Client: A phenylalanine on one of the target's strands, with valines and an arginine close by, marks the site I care about. The target is a ketosteroid isomerase-like protein from Armatimonas, and the binder is a 94-residue minibinder.

Target sequence: MRTTLLFCAALVAPAPVFAQQAPAQKTPTRAEAIAATNEADTKRIDAMVKGDLAALETIFTKDLTYTHSSGKSDTKESLLEAMKTGATKYLAVTLSEKKHQVYGNTVIVTGLTEVKVKAGENEVAFKARFTEVWTRQKGEWRFAAWQTTRLPEAK

Starting binder: QDELTREEEEEARRTIAEAERILRDTRSSSPLMQKALRQIRDALRRVQELIARGAPADEIRAQVEKLKMAIYGFQSYRRIMGDDDEEARRRRRQ

How do the two meet?

Consultant: Every structure and outcome I describe comes from a structural model, so each is plausible but unconfirmed by experiment. The binder docks through helix 3. Its Ile80 and Met81 both rest on that phenylalanine, the target's Phe126. Ile80 also meets the target's Val117, and Met81 its Val124 and Arg150. Earlier in the helix, Tyr72 and Ser76 lie against target Ala87, Tyr77 lies against Val124, and Arg79 forms a salt bridge with target Asp74. Each design is compared with the best one so far, its parent, and all substitutions are in the binder.

Client: What happens with tyrosine 72 to threonine and glycine 73 to arginine?

Consultant: The pair brings a large predicted loss. In the parent, Tyr72 leans on target Ala87, while Gly73 just brushes target Ala119 and Gly120. The new design cannot be placed reliably on the target. Arginine may be too bulky for the space beside glycine, but this design cannot separate the two substitutions.

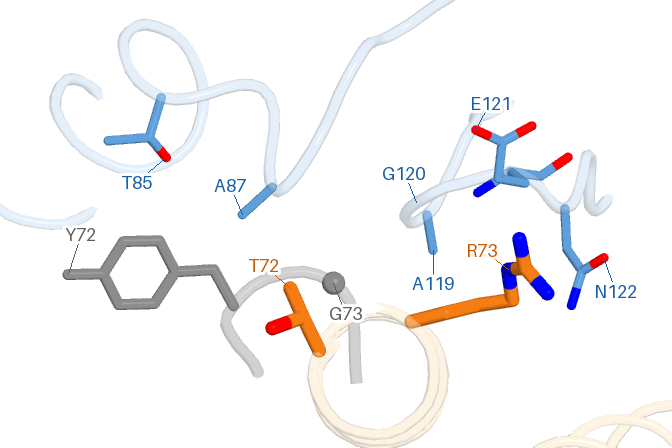
Glycine 73 to arginine and tyrosine 72 to threonine, with old side chains gray, new ones orange, and target residues including Thr85, Ala87, Ala119 and Gly120 blue. In every panel, a dashed line is a polar contact in that particular model; only those that persist from model to model count as bonds in the text.

Client: And lysine 35 to arginine with glycine 73 to alanine?

Consultant: Computed binding goes down. On helix 2, Lys35 only grazes target Asn122, whereas Arg35 rests against it and forms a hydrogen bond. Ala73 makes only faint contact, however, and binder Ser76 loses its packing against target Ala119. Perhaps even a methyl group nudges helix 3 away, although neither substitution is isolated here.

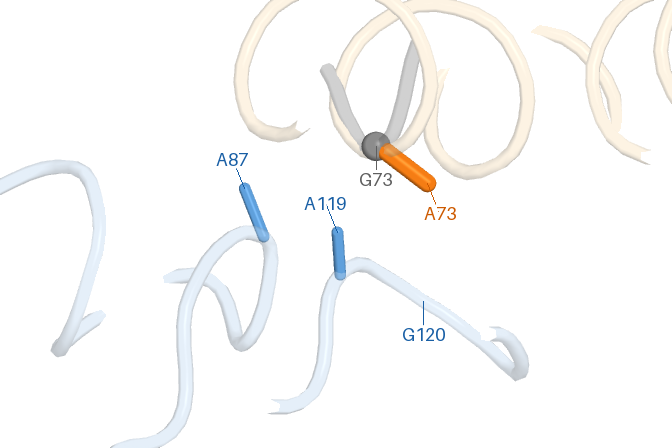
Glycine 73 to alanine, beside target Ala87, Ala119 and Gly120.

Client: How about lysine 35 to methionine with glycine 73 to asparagine?

Consultant: That is a far poorer predicted binder. Both original residues touch the target only lightly, and the new design has no dependable bound arrangement to inspect. Crowding at position 73 is again a possible cause.

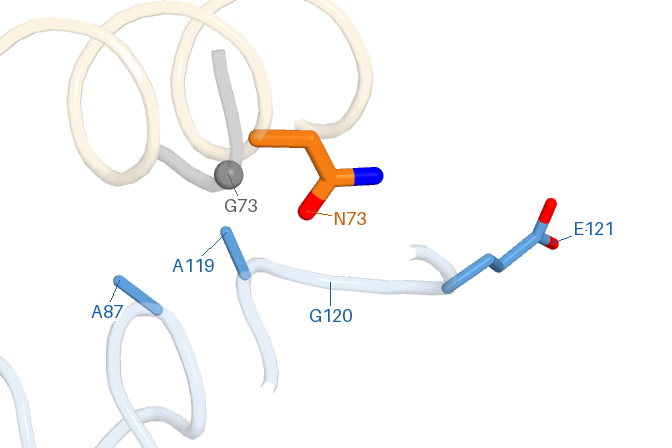
Glycine 73 to asparagine, with target Ala87, Ala119, Gly120 and Glu121.

Client: What does tyrosine 72 to aspartate do alone?

Consultant: It is predicted to be neutral, so the parent stays. The ring's packing on target Ala87 gives way to glancing contact with Thr85 and Ala87. The ring therefore seems dispensable in this parent, which points suspicion toward Arg73 in the earlier pair.

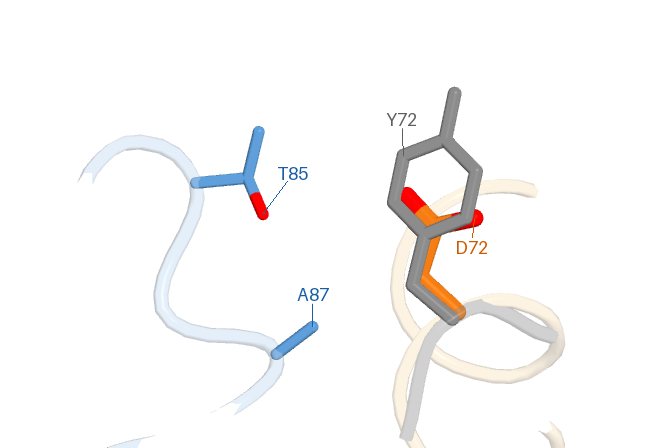
Tyrosine 72 to aspartate, near target Thr85 and Ala87.

Client: And glycine 73 to serine alone?

Consultant: Predicted affinity is lower. Serine packs against target Gly120 and hydrogen-bonds to the backbone of Glu121, where glycine hardly makes contact, so the contacts do not explain the loss. My inference is that having no side chain lets the helix settle best against this stretch of the target.

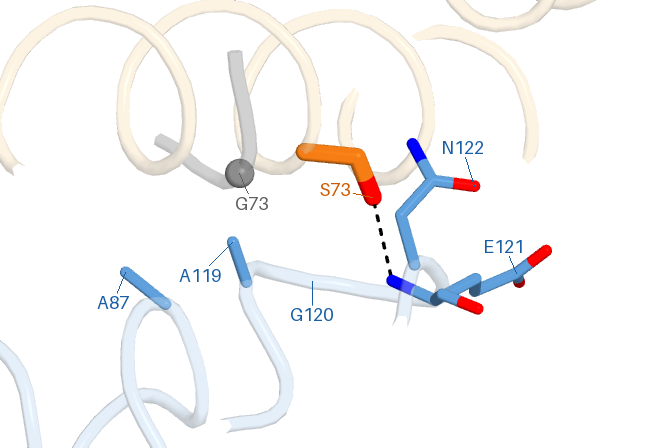
Glycine 73 to serine, with target residues including Ala119, Gly120 and Glu121.

Client: What comes of isoleucine 80 to threonine with methionine 81 to tyrosine?

Consultant: Together they are predicted to be strongly deleterious. The original residues cover the target's hydrophobic patch of Val117, Val124 and Phe126, and no trustworthy complex emerges once they are replaced. Threonine is smaller and more polar than isoleucine, and tyrosine is bulkier and stiffer than methionine. Either could spoil the fit.

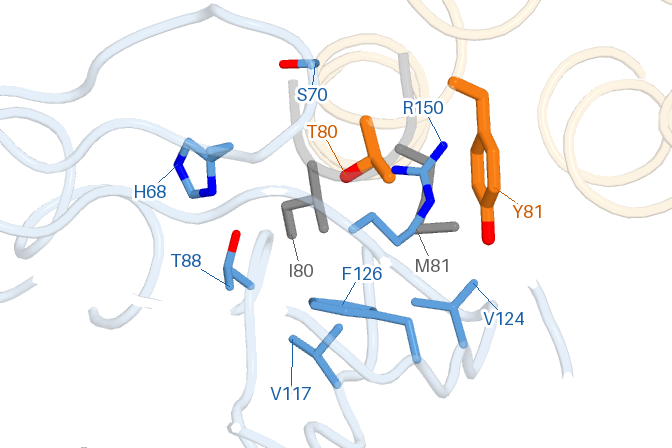
Isoleucine 80 to threonine and methionine 81 to tyrosine, laid onto the parent's pose near target Val117, Val124, Phe126 and Arg150.

Client: What about leucine 32 to methionine?

Consultant: This is a predicted gain, and the design becomes the parent. Leu32, on helix 2, only skims target Val124, while Met32 settles against Asn122. The longer, flexible side chain probably reaches a surface that branched leucine cannot.

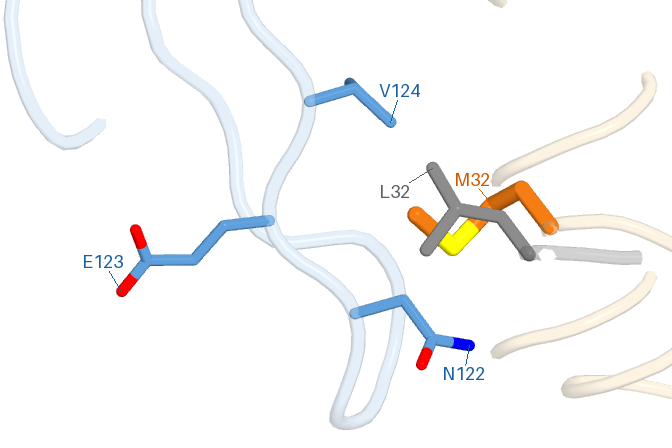
Leucine 32 to methionine, beside target Asn122, Glu123 and Val124.

Client: And glutamate 3 to valine?

Consultant: Computed binding is about the same, and the substitution is not kept. Position 3 lies in a loop near the start of the binder, and neither residue makes lasting contact with the target.

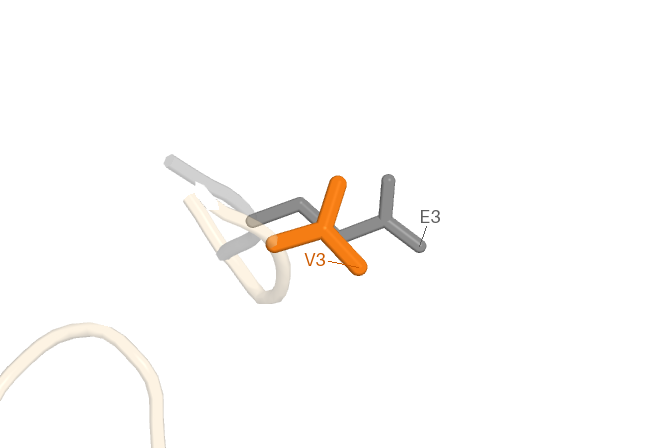
Glutamate 3 to valine, with no target residue near enough to draw.

Client: How does glutamate 65 to alanine with arginine 79 to methionine fare?

Consultant: Predicted affinity is higher, and both substitutions join Met32 in the parent. Position 65, on helix 3, has no stable target contact before or after. Arg79 has the salt bridge to target Asp74 and a hydrogen bond to the backbone of Ser73. Met79 gives those up but packs along the target's His68, Lys72 and Asp74, keeping its backbone hydrogen bond to Ser70. Binder Ile80 also gains a backbone-to-backbone hydrogen bond with Ser70. Snug packing may be worth more here than a salt bridge that competes with water, though Ala65, a good helix former, could contribute too.

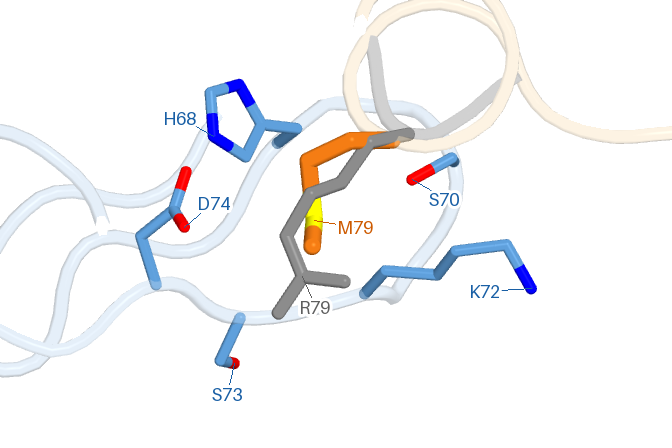
Arginine 79 to methionine, among target His68, Ser70, Lys72, Ser73 and Asp74.

Client: What about tyrosine 72 to leucine with isoleucine 80 to valine?

Consultant: That design is a poorer predicted binder. Tyr72 in this parent rests on target Thr85 and Ala87, which leucine scarcely reaches. Val80 keeps the bond to Ser70 and the contact with Phe126 but, being a carbon shorter, loses Val117. Since aspartate is tolerated at 72 in an earlier parent, I suspect the valine, without proof.

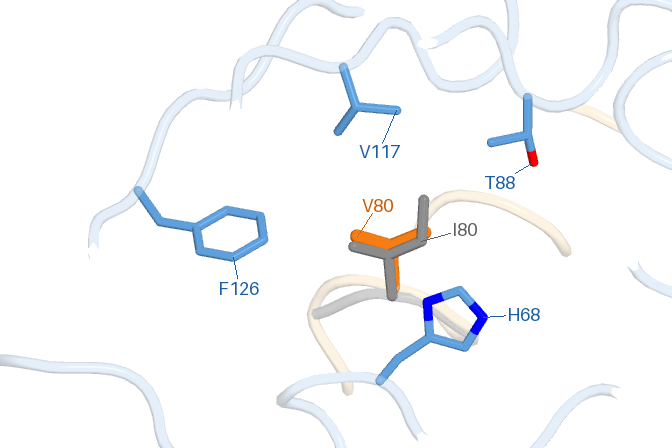
Isoleucine 80 to valine, with target His68, Thr88, Val117 and Phe126.

Client: And isoleucine 80 to asparagine?

Consultant: Computed binding falls sharply. Isoleucine sits against target Val117 and Phe126, and with asparagine the binder finds no convincing position. This single substitution shows the importance of position 80 directly. An amide probably pays to shed water there and finds no polar partner on those side chains.

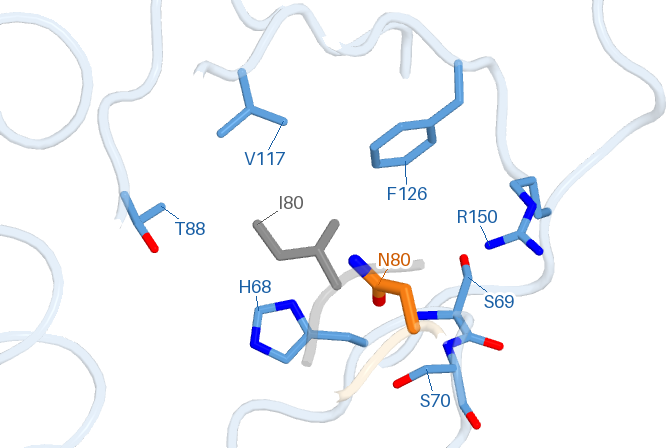
Isoleucine 80 to asparagine, laid onto the parent's pose near target His68, Ser70, Val117 and Phe126.

Client: What follows from glycine 73 to alanine with aspartate 83 to leucine?

Consultant: The predicted loss is large. Ala73 brushes target Ala119 and Gly120 much as glycine does. Asp83, in the loop after helix 3, has a faint contact with target Lys72 that leucine lacks. These small changes do not account for so large a drop, though tight space at 73 and a lost charge attraction at 83 might both matter.

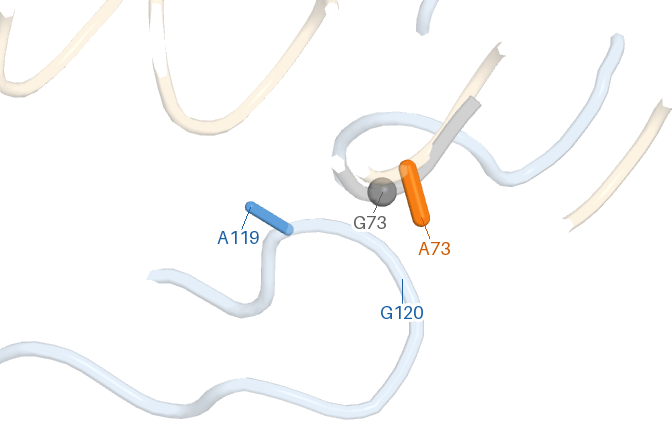
Glycine 73 to alanine, next to target Ala119 and Gly120.

Client: How about lysine 35 to glutamate with tyrosine 77 to phenylalanine?

Consultant: The combination is predicted to be deleterious. Phe77 keeps tyrosine's contact with target Val124. Lys35 packs against target Asn122 in this parent, but Glu35 hardly reaches it. Elsewhere in the binder, Met32 shifts from Asn122 to Val124, Gln39 loses its hydrogen bond to Asn122, and Ile80 loses its backbone bond to Ser70. A looser hold around Asn122 may be responsible, but either substitution could cause the shift.

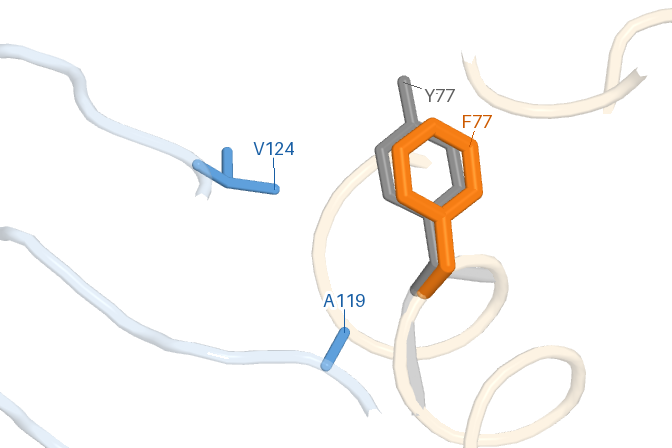
Tyrosine 77 to phenylalanine, with target Ala119 and Val124.

Client: What does arginine 78 to leucine do?

Consultant: Predicted affinity is essentially unchanged, and the parent stands. At this helix 3 position, both side chains only graze target Ser70 and Lys72.

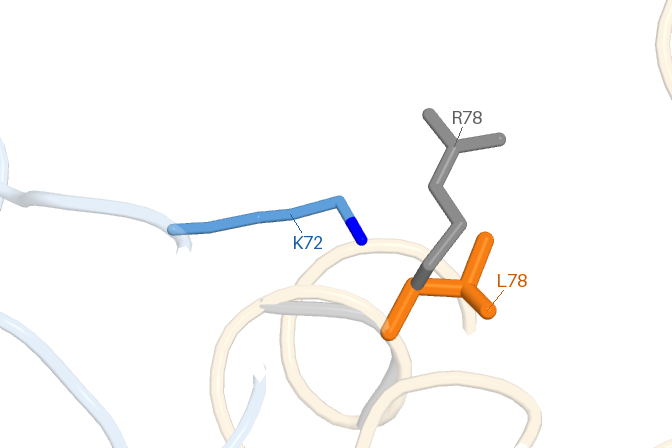
Arginine 78 to leucine, beside target Lys72.

Client: And alanine 36 to isoleucine with arginine 78 to isoleucine?

Consultant: The pair is predicted to be beneficial, and both are kept. Ile36, on helix 2, touches target Asn122 as lightly as alanine does, and neighbouring Lys35 loses its packing there. Ile78 now packs against target Lys72, which arginine only grazes. Because leucine at 78 is predicted to be neutral, removing the positive charge seems insufficient. Isoleucine's shape may suit the lysine's hydrocarbon stem, but Ile36 may share the credit.

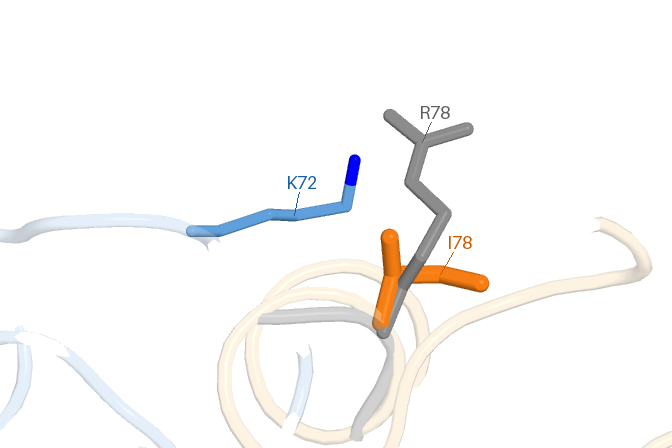
Arginine 78 to isoleucine, beside target Lys72.

Client: Which design is best overall?

Consultant: That one, a far better predicted binder than the start, with a confidently modelled interface. It carries leucine 32 to methionine, alanine 36 to isoleucine, glutamate 65 to alanine, arginine 78 to isoleucine and arginine 79 to methionine.

Final binder: QDELTREEEEEARRTIAEAERILRDTRSSSPMMQKILRQIRDALRRVQELIARGAPADEIRAQVAKLKMAIYGFQSYIMIMGDDDEEARRRRRQ

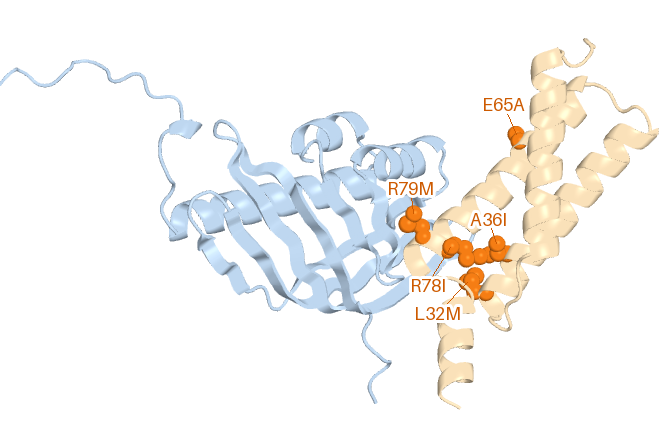
The whole final complex, with the target pale blue, the binder pale orange, and side chains that differ from the start as orange spheres.

Client: So what does this target want from a binder?

Consultant: The predictions favor a hydrophobic run at the end of helix 3. Ile80 lies against the target's His68, Val117 and Phe126, with Met81 against Val124, Phe126 and Arg150. Met79 and Ile78, each introduced alongside another substitution, extend the packing to the strand around target Lys72. The binder's backbone adds hydrogen bonds to target Ser70 and Arg150, and its small, polar Ser76 bonds to Ala87 and Thr88. On helix 2, they favor a flexible Met32 and a hydrogen-bonding Gln39 against target Asn122.

Binder position 72 appears more forgiving, while 73 looks best left as glycine, since every design with a side chain there is a predicted loss. The predictions also argue against a polar residue at 80 and, less certainly, against shortening that side chain or disturbing the contacts around target Asn122.